Engineer: What is the target?

Analyst: A C1q domain-containing protein from the zebra mussel, Dreissena polymorpha, possibly just one domain of it. The site is mostly strands, with some adjoining loops.

Engineer: The target sequence is: MFAEKSVAALVMFSAQLFHYDSQYTLTVSHDIVFQYILVNEGRSYNSANGRFTASVAGVYMFTVQYCPYTNKKIYLDIVHAGRSLQCSTNWERDDIVCASMQAFAKVAVGDTISVRSRHSGILYHNSNSWNSFSGLLIRV

The starting minibinder, 67 residues long, is: MDDDTITLIAALLFFYQLIKNKKGKKFKVQIGDEVIEFTFNDDGDIDDDDLLKILNALKKYFKKVFS

The predicted pose of the binder on its target:
């Protein structure tokens, strides 16, 4: 039996709300479900419930891109273990303007990260207005 | 380069992959308490001046969180 060398962990995910044009209705305090997986290295993101569960402890960067429907005030949180890491608000009266927010966190094995809305609202999704939730392990 | 700089460059590259190719559209980037607004150029990319603002904001935010 050969001794195995230590392998650097790769944990990376990115998911979009849809792979087609649609609107997503935000329900207060529910995890937003980004159901269309683009990449899921480490298999730690669950597209059925919208939650990332860390399999490797370390420092992570999370990013959320969101595109409020016209004239909808949107307030999103990136939530780590029940607490908000970062909150972002964005709206335009007569246009779709996307925004992103970033958060860094030291994450323990088994911790969950998700995206929630503080208010009801609508996100608009198409090929030019992507809504996504992504994460990357940047330091062990 | 030190480890913190390499980490931030990797994070910026990951972030850039997610938002590129929106030529002519206004976009907002929030990093901590800072919001940076810009418009994608004709190639669908972020101009160098805006990228520098974003990188500097990321450096400052990372140091604030982990200092």
């Amino acid at each position: 039996m050969f001794a195995e060398k230590s392998v650097a962990a790769l944990v990376m995910f990115s998911a979009q709300l849809f792979h087609y044009d649609s609107q997503y209705t935000l329900t207060v305090s529910h995890d937003i479900v980004f159901q269309y997986i683009l990449v899921n290295e480490g298999r730690s993101y669950n597209s059925a419930n919208g939650r990332f569960t860390a399999s490797v402890a370390g420092v992570y960067m999370f990013t959320v891109q969101y595109c409020p429907y016209t004239n909808k005030k949107i307030y999103l949180d990136i939530v780590h273990a029940g607490r908000s890491l970062q909150c972002s608000t964005n709206w335009e009266r007569d246009d779709i303007v996307c925004a992103s927010m970033q958060a860094f966190a030291k994450v323990a094995v088994g911790d969950t990260i998700s995206v929630r809305s503080r208010h009801s609202g609508i996100l608009y999704h198409n090929s030019n207005s992507w809504n996504s939730f992504s994460g990357l392990l940047i330091r062990v | 380069m030190d480890d913190d700089t390499i980490t931030l460059i990797a994070a910026l590259l990951f972030f850039y992959q997610l938002i590129k190719n929106k030529k002519g559209k206004k976009f907002k980037v929030q990093i901590g308490d800072e919001v940076i607004e810009f418009t994608f150029n004709d190639d669908g990319d972020i101009d160098d001046d805006d990228l520098l603002k974003i990188l500097n904001a990321l450096k400052k935010y990372f140091k604030k969180v982990f200092s």

How do they meet?

Analyst: The binder's first strand pairs with the target backbone at C98, S100 and Q102. Its first helix covers target M61, S134 and L136, and its second lies against target F104. All structures and effects here are computed rather than measured, with each outcome drawn from comparing predicted interfaces.

Engineer: The first mutant changes the binder by D3→Q, F27→N and N41→D. What happens?

Analyst: It is predicted to destabilize the complex. F27 rests against target Q65, C98, A99 and S100, which asparagine only grazes. The other positions make little or no contact, so the lost packing is a plausible cause, though it isn't isolated.

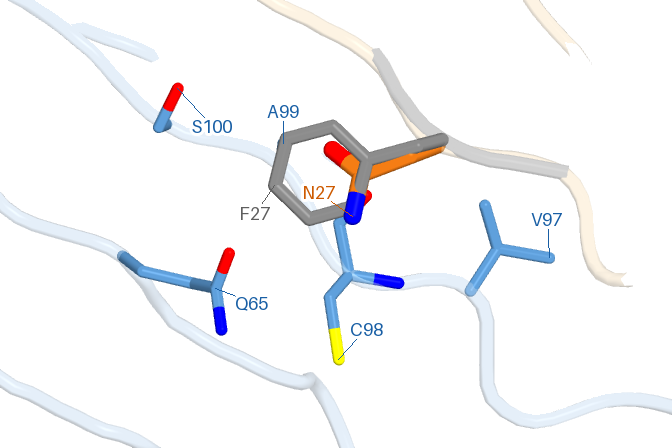
F27→N beside target Q65 and V97 to S100, with the old side chain gray, the new one orange and target residues blue. Dashes in these pictures mark polar contacts in a single prediction; the discussion ignores those that don't recur across predictions.

Engineer: And I19→L in the first helix?

Analyst: Predicted to be harmless, with no gain. Both similarly sized side chains merely brush target Q65, and leucine also skims S100.

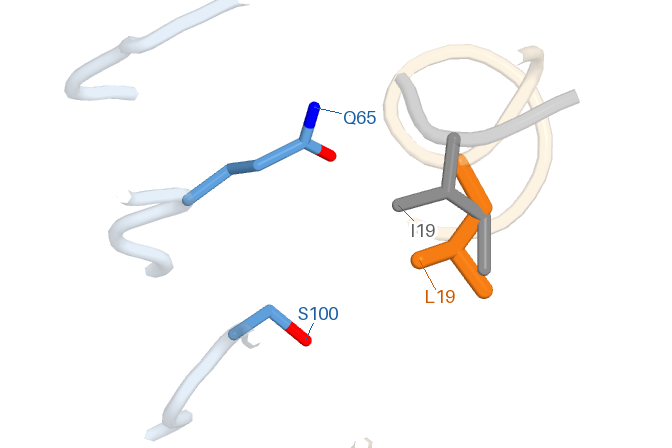
I19→L near target Q65 and S100.

Engineer: What about F62→L in the second helix?

Analyst: That is expected to hurt. Leucine still meets target F104, but binder F66 loses its contact with F104 and A105. The aromatic ring may help seat this helix.

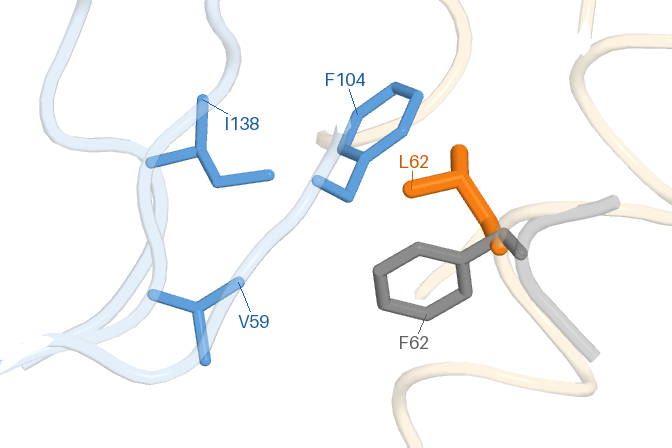
F62→L with target V59, F104 and I138.

Engineer: How does T7→D fare?

Analyst: It is a predicted gain and becomes the incumbent. Threonine touches target I138 and hydrogen-bonds to R139, whereas aspartate forms a salt bridge with R139. Binder D4 already pairs with that arginine, so the spot seems to suit negative charge.

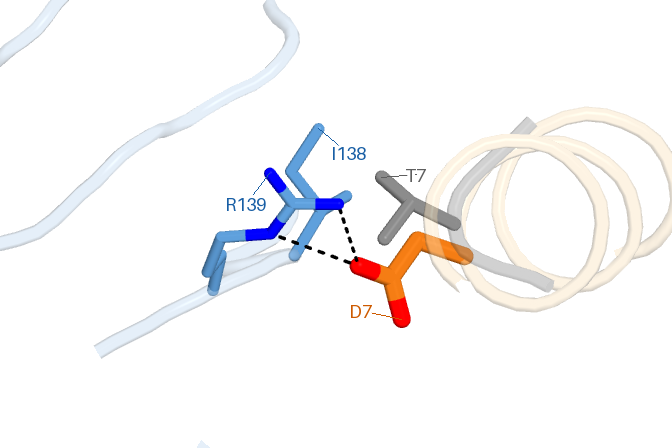
T7→D beside target I138 and R139.

Engineer: Next, I19→V?

Analyst: The swap is computed to be favorable, and it is carried forward. Like isoleucine, valine grazes target Q65, and it adds a faint touch on W130. Such light contacts don't explain the gain.

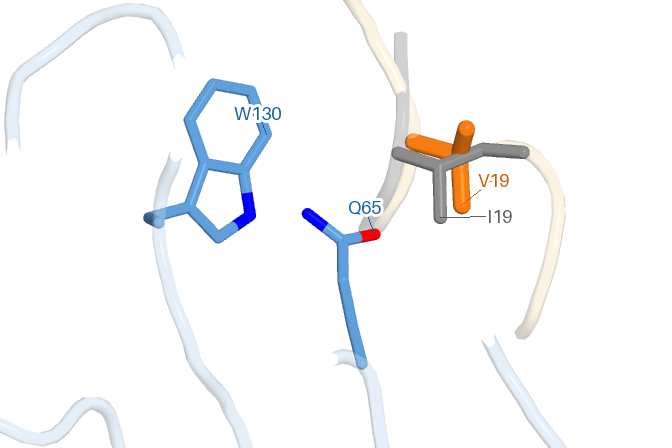
I19→V near target Q65 and W130.

Engineer: And V65→A in the second helix?

Analyst: A large predicted loss. Valine's light contact with target F104 disappears, as do hydrogen bonds from elsewhere in the binder to target W130, Q102 and Q86. Valine may support the binder's overall placement.

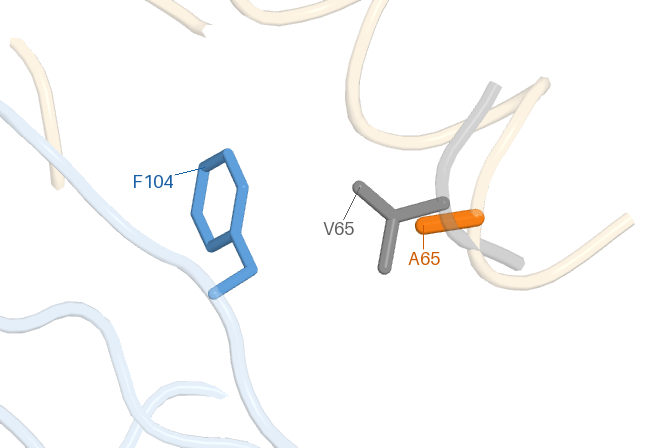
V65→A near target F104.

Engineer: What do D3→Q, L18→M, I31→T and F66→L do together?

Analyst: They are predicted to stabilize the complex, and all join the incumbent. Where L18 makes a backbone hydrogen bond to target W130, flexible methionine lies against S14, T63 and S134. T31 turns a faint contact with target Q102 into a hydrogen bond. L66 gives up phenylalanine's packing against target V59, F104 and A105, while position 3 stays marginal. No single swap can take the credit.

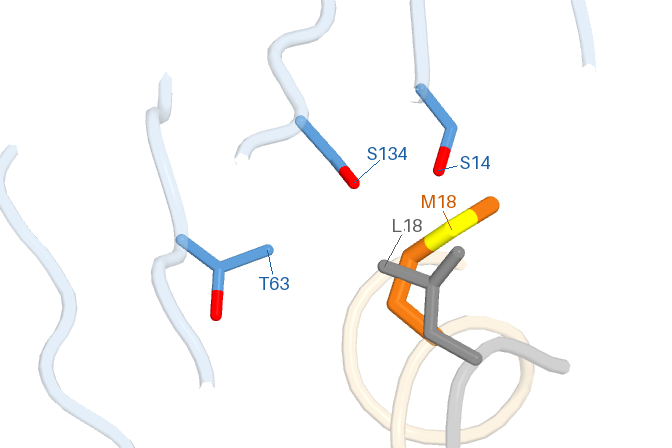
L18→M among target S14, T63 and S134.

Engineer: How about L58→S?

Analyst: It is predicted to be very harmful. Leucine nestles against target Q102 and F104. Serine still touches F104 and hydrogen-bonds to Q102, but that apparently cannot replace nonpolar bulk.

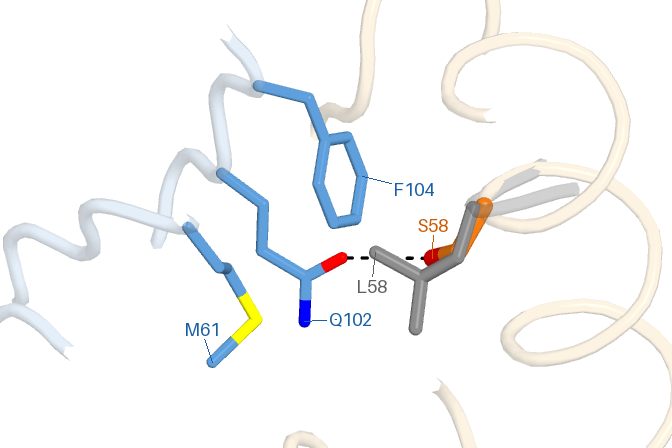
L58→S with target M61, Q102 and F104.

Engineer: Now F14→Y, V19→L, V29→A and Y61→I?

Analyst: This mutant is computed to be strongly unfavorable. Y14 hydrogen-bonds to the backbone of target F13 but loses phenylalanine's contact with T63. I61 keeps target F104 while losing A103 and a hydrogen bond to the L85 backbone. Positions 19 and 29 only skim the target either way, and the blame can't be assigned.

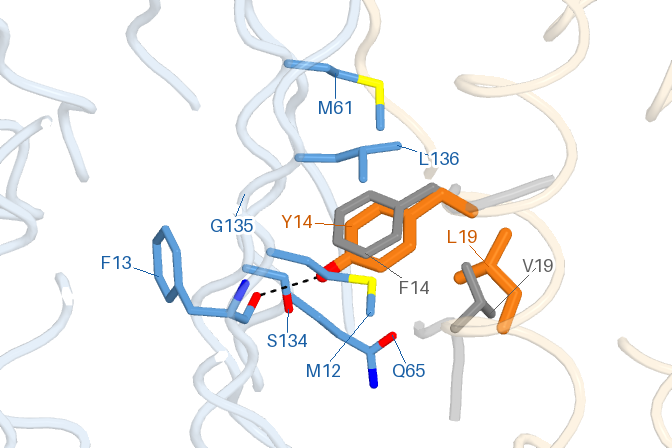
F14→Y and V19→L with target M12, F13, M61, Q65 and S134 to L136.

Engineer: And Y61→N alone?

Analyst: It is predicted to be harmless but no better, so the incumbent stays. Asparagine also keeps target F104 and drops L85 and A103, suggesting that tyrosine's extra contacts are dispensable.

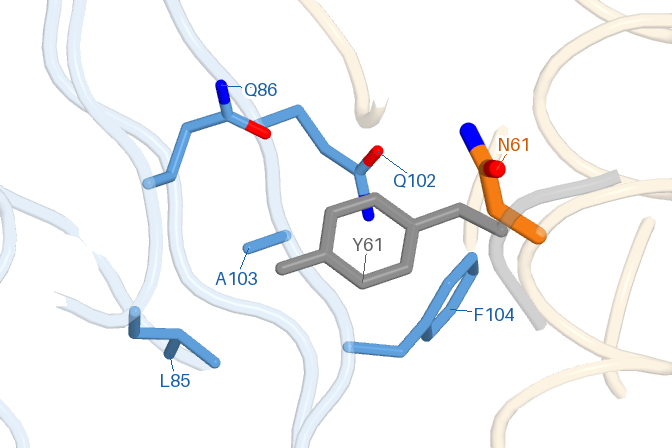
Y61→N near target L85, Q86 and Q102 to F104.

Engineer: What of M18→Y, K25→I, Q30→F and Y61→L?

Analyst: They are predicted to destabilize the complex severely. Y18 leaves target T63 and S134 for L38 and V39. I25 trades a salt bridge with target D95 for packing near C98, and L61 retains only F104. F30 loses glutamine's backbone pairing with target S100 and Q102. Disrupted strand pairing could matter, but other things change with it.

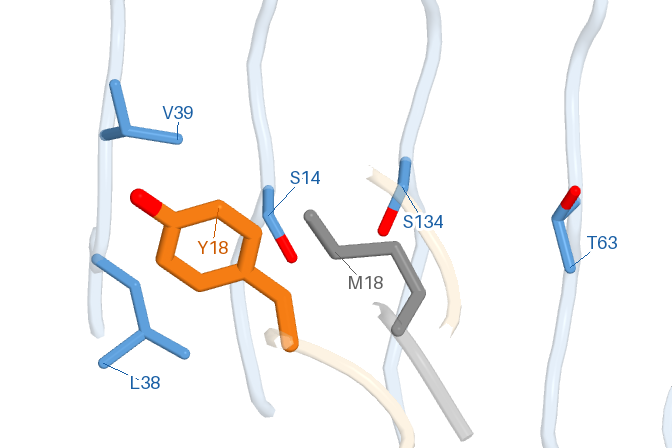
M18→Y with target S14, L38, V39, T63 and S134.

Engineer: And L58→M?

Analyst: It is computed to be neutral, so leucine remains. Methionine covers the same target residues, Q102 and F104. Together with the serine result, this suggests the position needs a sizeable hydrophobic side chain.

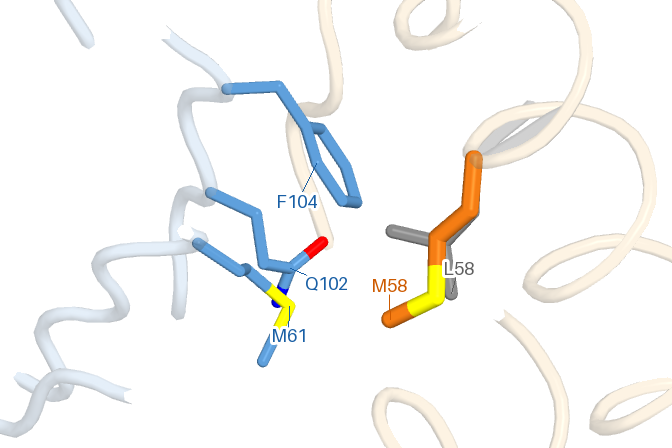
L58→M with target M61, Q102 and F104.

Engineer: How do D7→W, N21→L, K26→Y and V65→I turn out?

Analyst: They are expected to hurt badly. W7 and Y26 lose the salt bridges to target R139 and E92, respectively. L21 gains contact with target W130, while I65 keeps F104 but loses A105 and K106. Removing the charge pairs is a plausible cause, though not an isolated one.

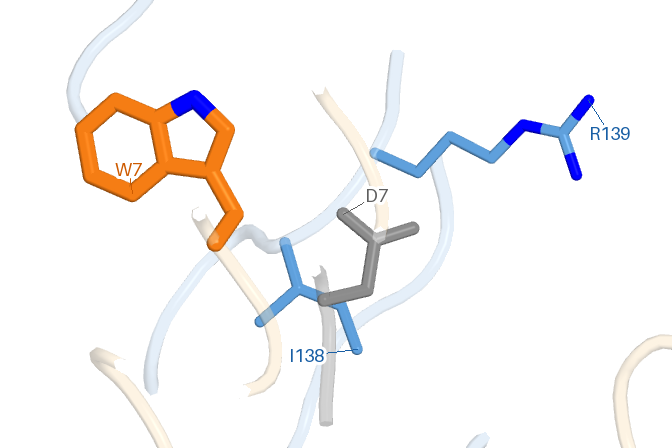
D7→W beside target I138 and R139.

Engineer: What about A10→K, F27→V and Y61→E?

Analyst: The set is predicted to be helpful and becomes the incumbent. K10, like alanine, only brushes the target near L136. V27 gives up the ring's packing to graze target C98 and S100, and E61 retains only F104. Meanwhile, binder N21 gains contacts with target N128 and W130. The swapped residues' own contacts don't explain the gain, but a ring at 27 is evidently not essential.

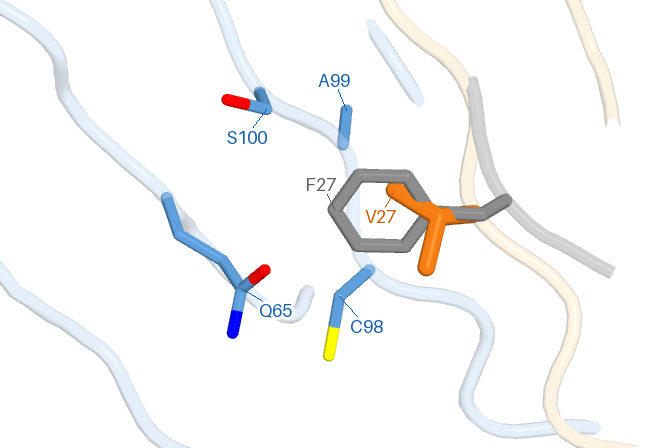
F27→V beside target Q65, C98, A99 and S100.

Engineer: Next, D4→G, K10→N, K22→P and F62→M?

Analyst: That is a predicted loss. Glycine removes D4's salt bridge to target R139, and M62 keeps F104 but loses V59 and I138. N10 stays peripheral, while P22 settles against target N128. Either the lost charge or the lost ring could contribute.

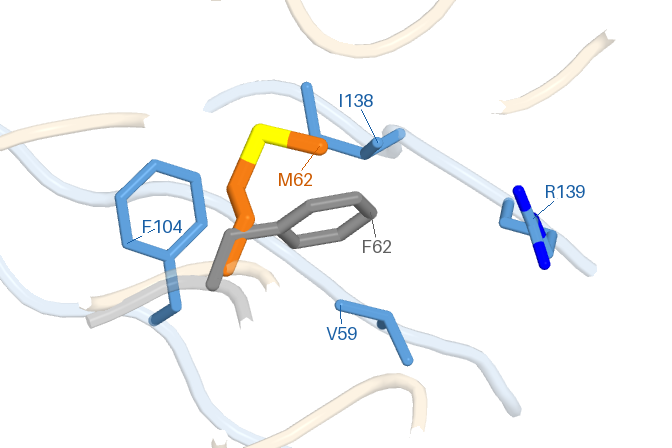
F62→M with target V59, F104, I138 and R139.

Engineer: And V27→L, T31→I, D33→N and F62→L?

Analyst: The prediction is essentially unchanged, so none is kept. L27 restores packing along target C98 to S100, I31 replaces the hydrogen bond to Q102 with nonpolar contact, and position 33 stays out of contact. L62 loses target V59 and I138. Since F62→L alone is unfavorable in the starting design, other changes may compensate here.

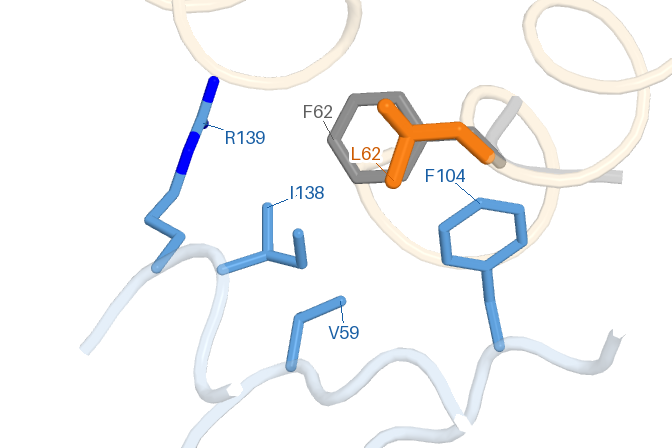
F62→L with target V59, F104, I138 and R139.

Engineer: What does K26→L do?

Analyst: It is predicted to be harmful. Lysine lies along target V97, whereas leucine only skims C98, and nearby binder hydrogen bonds to target N128, S129 and W130 vanish. Lysine's long side chain may help position this stretch.

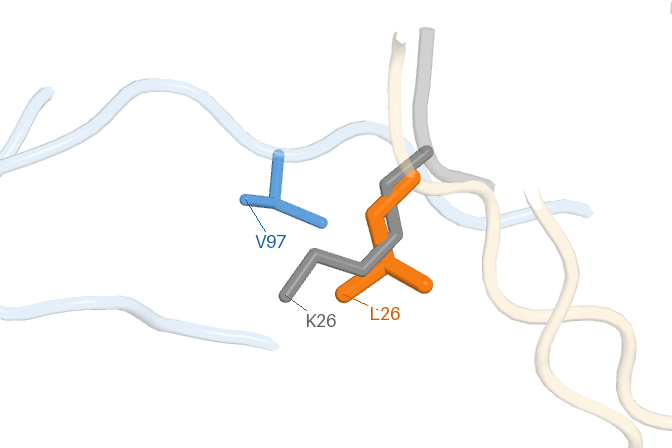
K26→L near target V97.

Engineer: Which design comes out best overall?

Analyst: The incumbent carrying D3→Q, T7→D, A10→K, L18→M, I19→V, F27→V, I31→T, Y61→E and F66→L. It is predicted to be far more favorable than the start, with a confidently modelled interface.

Its sequence is: MDQDTIDLIKALLFFYQMVKNKKGKKVKVQTGDEVIEFTFNDDGDIDDDDLLKILNALKKEFKKVLS

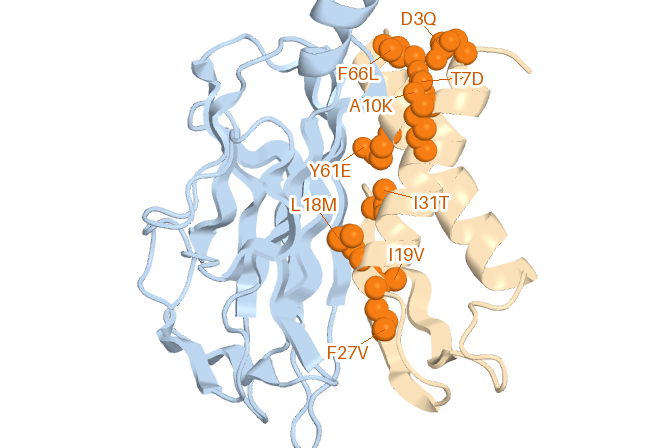
The final complex, with the target pale blue, the binder pale orange and side chains that differ from the start as orange spheres.

Engineer: So what does this target want from a binder?

Analyst: The predictions favor a strand that pairs with target C98, S100 and Q102 through binder K28 and Q30, with K26 lying along target V97. On the first helix, they favor acidic residues at 4 and 7 facing target R139, and valine at 19. The best design also spreads hydrophobic F14 and M18 around target T63 and S134, though neither is tested alone.

Around target F104, they favor leucine or methionine at binder 58, phenylalanine at 62 and valine at 65, while 61 tolerates a polar side chain. The clearest things to avoid are shrinking 58 or 65 and putting leucine at 26. Mutants that remove the charges facing R139 or break the strand pairing also fare poorly in the predictions, though always alongside other swaps.